# Redesigning a minibinder for a Noviherbaspirillum DUF4124 protein

The target was a DUF4124 domain-containing protein from Noviherbaspirillum, and the sequence used may represent just one domain. Its binding site spanned short strands, loops and a helix. Every structure and binding effect described here came from computed models of the complex, not from measurement.

Target sequence: MRTLLFSLTALLLCASGSSHAVYRCDADGKTSYSDQPCANARKLDITAAPPDAASNARRIEKEVADGKKQLQKLEADRQKQDAEAGRQRQRAARQQAALDKRCSSLERRQRLANEDAAAASGKAFDKARKKAGRANEAYEQECGDAKRVRPMQAS

Starting minibinder, 86 residues: SNFSPEQLYAFYRIVRENGEDLLAALDFIIRQFKRNAGLNISDEEIKKLLAEIEAKGPEKIIILAITGDSLLIKFEDGTAYILEKQ

The two are predicted to dock like this:
Amino acid sequence: MRTLLFSLTALLLCASGSSHAVYRCDADGKTSYSDQPCANARKLDITAAPPDAASNARRIEKEVADGKKQLQKLEADRQKQDAEAGRQRQRAARQQAALDKRCSSLERRQRLANEDAAAASGKAFDKARKKAGRANEAYEQECGDAKRVRPMQAS
Amino acid sequence: SNFSPEQLYAFYRIVRENGEDLLAALDFIIRQFKRNAGLNISDEEIKKLLAEIEAKGPEKIIILAITGDSLLIKFEDGTAYILEKQ
């Protein structure tokens, strides 16, 4: 649904003179209407009021009021959708930043545990290897490349 | 000279019922409403509105409503245009 709203502040002035005609002017194959007579103008008499002008005025005022309400609702709905989309993008960005921070920490722990295992000997060797294995698994479980990049090729 | 909202509506009805040029009539009506309500809209904005009405088809207007401070044009497809005094 596409709507344009034109709103301007204006100074209201009382007008005199209520009986007028509109002139139809045809020139170069184009029709125009004016309150000023032109060469070969055709006069349209618009001074006759409709028989139930008061009933018509109430209907017209209702239609204008209903149209204004519809436009306000559409603008409010659009603003709500834009705000919700913005909040969703912010939540996604915060979740990604938290994952990046967590994965940087797990990567450091993985490197340190692997270095300790590479340097260990004797009885300490088995313990250091198991600790490195757990650190490697923790990193892969939370930070595997597919979880930190665009979706993988179709599977 | 100033035309009342009722006179502008009567003019619109005459043009529509006689199959005359509705777009030319709306040009006159919008400019009269701008003058009467004292709107500060530009000639370019009026031309843009008229171009949009032309593209939709002025014969597809289902409501033309004019008061002292508002002009509403509503089309069959549900789109509407409002000019109003603020």

In the starting model, the binder's first two helices covered the target's Val22, Tyr33 and Ile46, while its strands lay along the target helix from Ile60 to Leu71. Each design made swaps in the baseline, the best binder up to that point.

1. With Phe28Asn included, the binder was predicted to underperform the baseline. Phe28, on the binder's second helix, had rested against the target's Val22, Tyr33, Ser34 and Asp35. With asparagine, the complex could not be modelled reliably. A small polar amide was probably a poor substitute for a broad ring on this partly hydrophobic surface.

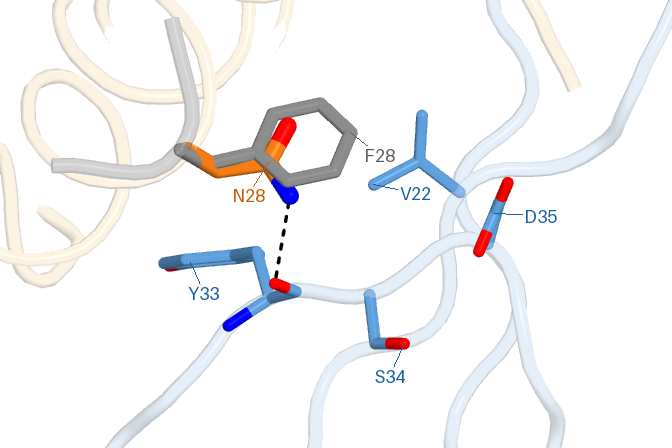
Phe28Asn beside the target's Val22, Tyr33, Ser34 and Asp35, with the old side chain gray, the new one orange and target residues blue. Each close-up shows one of several predicted models, with close polar atoms joined by dashes; the discussion ignores those that don't recur across predictions.

2. With Phe11Leu/Ala37Lys, the binder's predicted hold was essentially unchanged. In the first helix, Phe11 had touched the target's Val22, Tyr33, Leu44 and Ile46, whereas leucine reached only Val22. Position 37 made no lasting contact either way. The binder shifted, bringing its Ala10 against the target's Ile46 and its Arg13 into a salt bridge with Asp52, which may have offset the losses.

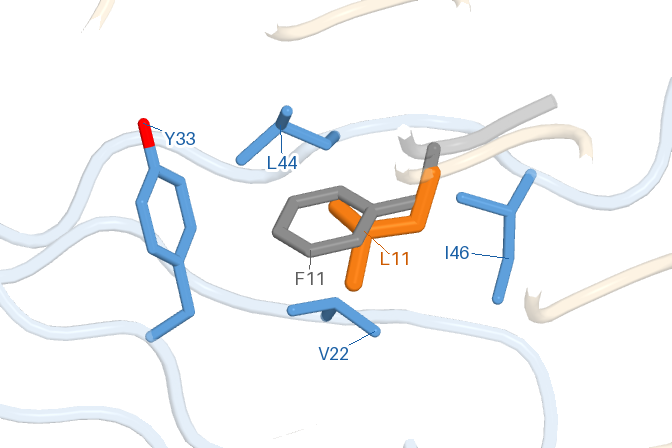
Phe11Leu with the target's Val22, Tyr33, Leu44 and Ile46.

3. Glu84Ala was evaluated next, and its predicted effect on binding was neutral. The swap removed a salt bridge between the binder's third strand and the target's Lys68. The binder also moved, and its Ile82 lost contact with that lysine. The charge pair therefore seemed dispensable, as solvent-exposed ones often are.

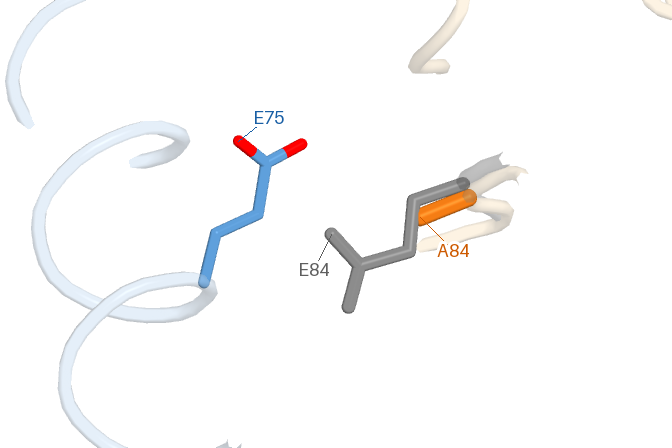
Glu84Ala near the target's Glu75, with the old binder laid onto the new pose.

4. For Ala24Phe/Gln32Lys, predicted binding weakened. Both swaps lay in the second helix. Phe24 kept alanine's contact with the target's Tyr33 and added Thr31, while Lys32 formed a salt bridge with the target's Asp35, which glutamine had only grazed. Further contacts appeared with the target's Pro50 and Asp52. However, the binder's Asp21 lost Thr31 and its Arg35 lost Asp35, so the new side chains may have displaced existing partners.

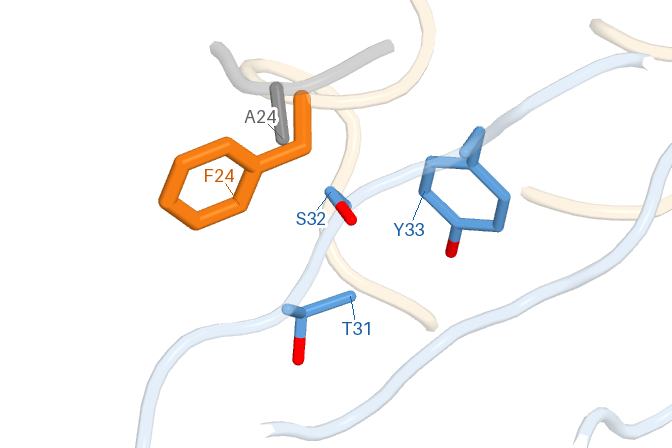
Ala24Phe with the target's Thr31, Ser32 and Tyr33.

5. The Gly68Pro/Ala80Ile variant was predicted to be a better binder and became the baseline. On the third strand, Ala80 had only brushed the target's Arg2, Thr3 and Leu71. In the shifted complex, the larger isoleucine settled against the target's Gln70. Loop position 68 had no stable contact before or after, although proline may have stiffened the loop. Either swap could have supplied the gain.

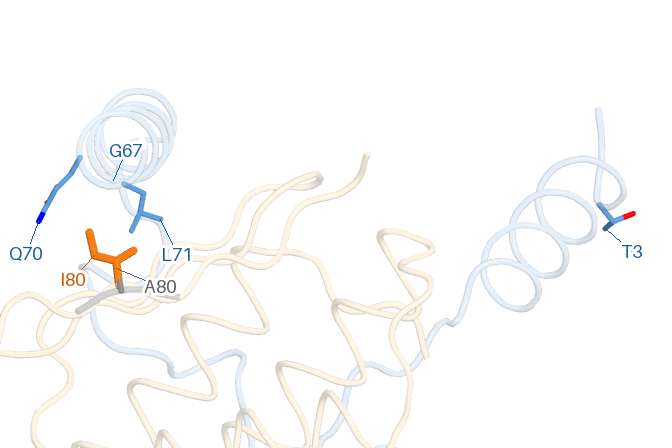
Ala80Ile with the target's Thr3, Gly67, Gln70 and Leu71.

6. Arg13Lys/Gln32Glu/Ile63Lys/Ile66Val was compared with this baseline, and the prediction favored the baseline. Lys13 gave up arginine's marginal contact with the target's Asp52, and Glu32 put a negative charge near the target's Asp35. On the first strand, Lys63 still lay against the target's Glu63, and Val66 still only skimmed Ile60. The binder's Val15 and Phe28 lost contact with the target's Tyr33 and Asp35, respectively. Charge repulsion was a plausible cause, but was not tested alone.

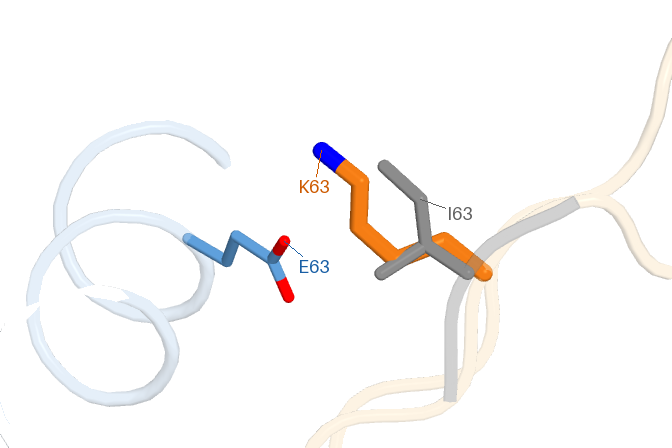
Ile63Lys beside the target's Glu63.

7. Carrying Ala10Ile/Leu72Glu, the binder was expected to fall short of the baseline. Ile10 made fuller contact with the target's Ile46 than alanine had, and the binder's Tyr9 gained a hydrogen bond to Arg59. On the second strand, Leu72 had covered the target's Val64, but glutamate lay against Gly67 instead. The binder's Ile82 also lost the target's Lys68. Placing a charge on this nonpolar stretch of helix probably outweighed the gains.

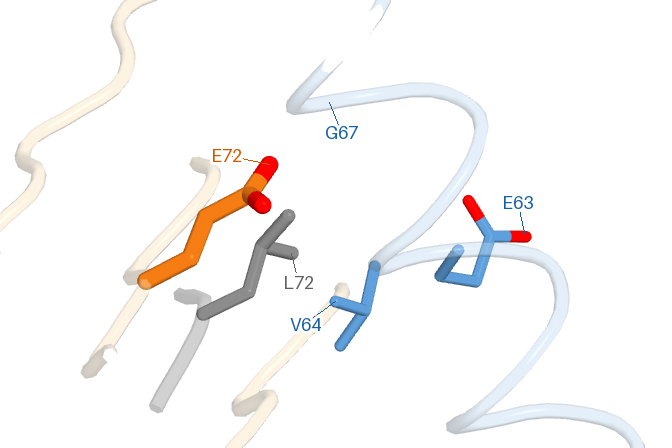
Leu72Glu with the target's Glu63, Val64 and Gly67.

8. With Ala10Gln/Phe11Val/Glu44Pro/Ile82Leu, the predicted hold tightened, and all four swaps entered the baseline. Gln10 leaned on the target's Ile46, while Val11 kept only Val22 of phenylalanine's four partners. Leu82 preserved contact with the target's Lys68 and Leu71, and position 44, in the third helix, stayed off the interface. The binder's Ile14 gained the target's Leu44 and its Glu20 gained packing on Arg24, though its Gln7 lost His20. The first helix may have fitted better, but no single swap could be credited.

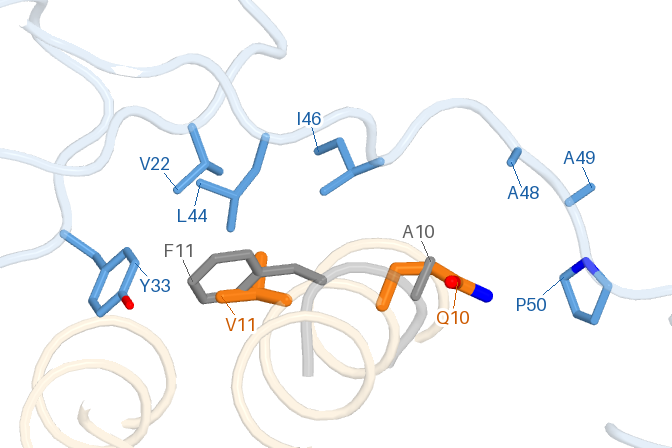
Phe11Val and Ala10Gln with the target's Val22, Tyr33, Leu44, Ile46 and Ala48 to Pro50.

9. Gln10Met/Glu84Asp was assessed, and the predicted effect was neutral, so neither swap was kept. Methionine touched the target's Ile46 as glutamine had, and the shorter aspartate retained the salt bridge to Lys68. The binder's Asn2 gained a backbone hydrogen bond to the target's His20. Both positions appeared tolerant of these replacements.

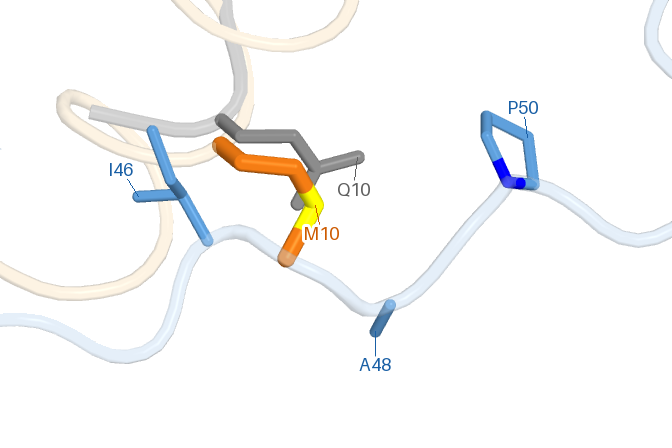
Gln10Met with the target's Ile46, Ala48 and Pro50.

10. For Phe28Asn/Leu64Ile/Thr67Tyr/Glu84Asp, predicted binding weakened sharply. No dependable binding arrangement emerged, so new contacts could not be read. In the baseline, the binder's Leu64 had no consistent partner and its Thr67 only grazed the target's Ile60 and Val64. Asp84 had been tolerated in design 9, whereas Phe28Asn alone had been harmful in design 1, making loss of the ring the leading suspect.

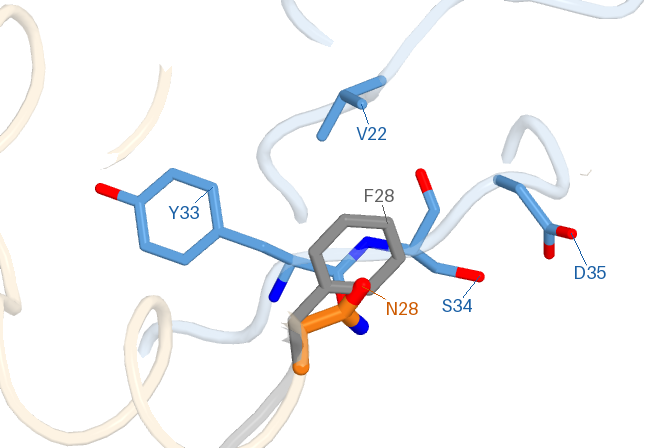
Phe28Asn with the target's Val22, Tyr33, Ser34 and Asp35, the variant laid onto the earlier design's pose.

11. The Ile63Gln variant was predicted to bind about as well as the baseline, which stayed in place. Glutamine kept the packing against the target's Glu63 and added a hydrogen bond to it. The binder's Thr67 gained the target's Val64, while its Phe28 lost Asp35. The new bond may simply have replaced bonds to water.

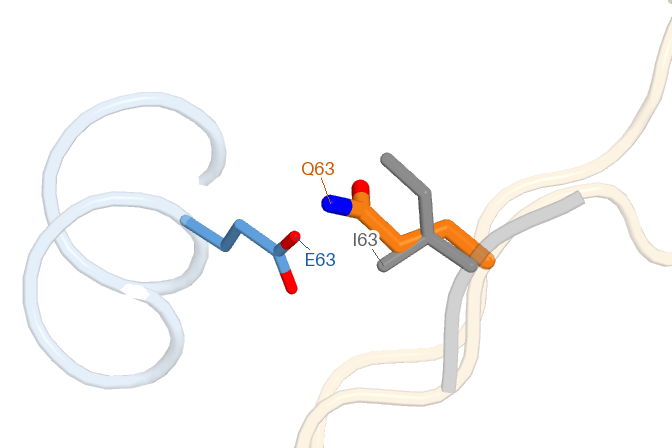
Ile63Gln beside the target's Glu63.

12. Gln10Met/Phe28Leu was set against the baseline, which held a large predicted advantage. Met10 again touched the target's Ile46, and its tolerance in design 9 pointed to Leu28 as the problem. Leucine still reached the target's Val22, Tyr33 and Ser34, missing only Asp35. That contact had vanished harmlessly in design 11, so it did not explain the drop. The ring's size and flat shape probably mattered beyond hydrophobicity alone.

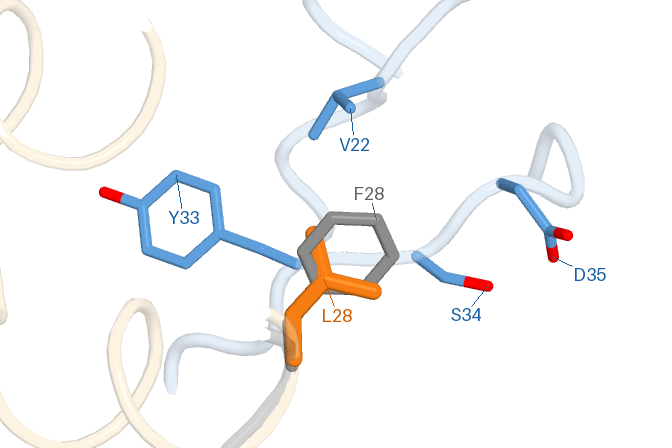
Phe28Leu with the target's Val22, Tyr33, Ser34 and Asp35.

13. With Ala25Met/Ile80Leu present, the binder was predicted to trail the baseline by far. Met25 touched the target's Tyr33 as alanine had, but its bulk may have crowded the second helix. Ile80 had rested on both Gln70 and Leu71 of the target, whereas leucine kept only Gln70. The binder's Ser70 also lost its hydrogen bond to the target's Lys68, and its Phe28 lost Asp35. The two swaps' effects could not be separated.

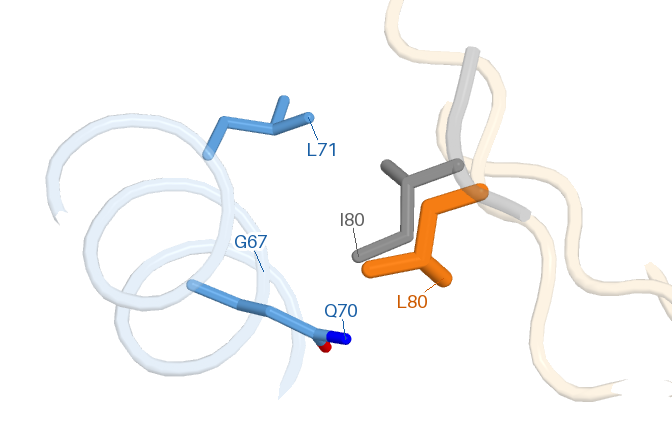
Ile80Leu with the target's Gly67, Gln70 and Leu71.

14. With Phe28Leu/Arg35Gln/Ile80Val/Leu82Lys, the predicted hold loosened greatly, and the binder could not be placed with confidence. Besides removing the ring, these swaps neutralized an arginine near the target's Asp35, shortened a side chain resting on Gln70 and Leu71, and put a positive charge where leucine had met Lys68 and Leu71. Any of them might have contributed, though design 12 had already implicated Leu28.

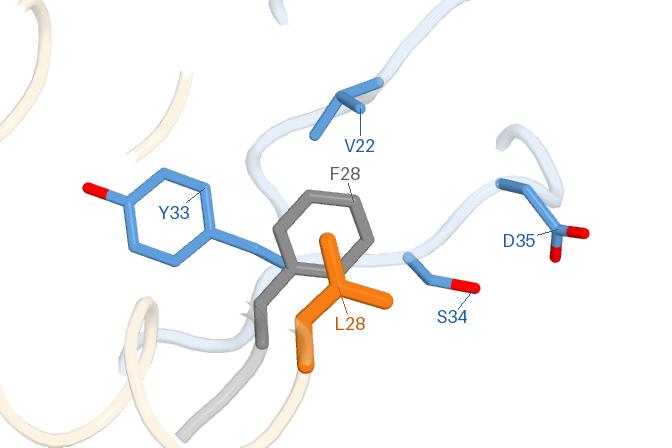
Phe28Leu shown with the target's Val22, Tyr33, Ser34 and Asp35.

15. Glu6Tyr was evaluated, and its predicted effect was favorable, so it was kept. Glu6, in the first helix, had made no persistent contact. Tyrosine lay across the target's Ala48, Ala49 and Pro50, a nonpolar loop that likely suited a ring better than a carboxylate. The binder's Val11 took up contact with the target's Ile46 as its Phe3 let go, and its Asn2 gained the backbone hydrogen bond to His20.

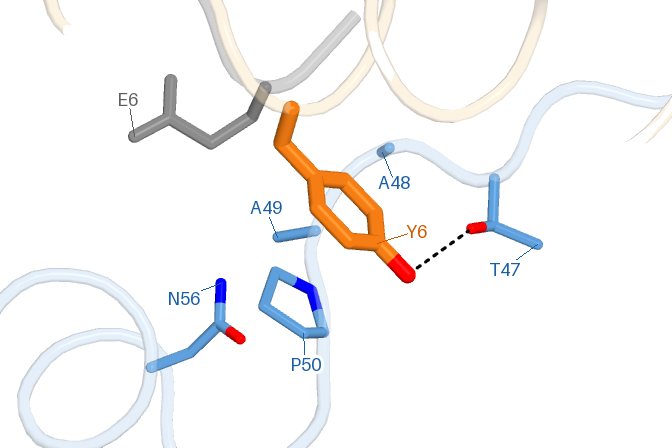
Glu6Tyr with the target's Thr47 to Pro50 and Asn56.

Design 15 was the best overall, combining Glu6Tyr/Ala10Gln/Phe11Val/Glu44Pro/Gly68Pro/Ala80Ile/Ile82Leu. Its interface was modelled with confidence, and it was predicted to bind far better than the start.

Final sequence: SNFSPYQLYQVYRIVRENGEDLLAALDFIIRQFKRNAGLNISDPEIKKLLAEIEAKGPEKIIILAITPDSLLIKFEDGTIYLLEKQ

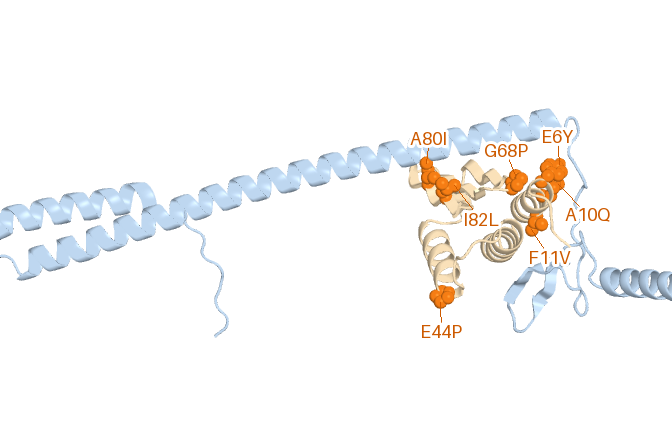
The whole final complex, with the target pale blue, the binder pale orange and side chains that differ from the start as orange spheres.

For this target, the predictions favored phenylalanine at binder position 28, over the target's Val22, Tyr33 and Ser34, and tyrosine at position 6, over Ala48 to Pro50. Binder Gln10, Val11 and Ile14 together covered the target's Val22, Leu44 and Ile46, with no need for a ring at 11. Along the target helix, the favored designs carried hydrophobic Leu72, Ile80 and Leu82. Binder Glu20 paired with the target's Arg24 and Arg42 and hydrogen-bonded to Tyr33, but was never varied. Position 84 could lose its charge, and position 63 accepted glutamine.

The predictions argued most clearly against replacing Phe28 with asparagine or leucine. On weaker evidence from combined swaps, they also disfavored bulk at binder positions 24 and 25, either charge at 32, glutamate at 72, leucine or valine at 80, and lysine at 82.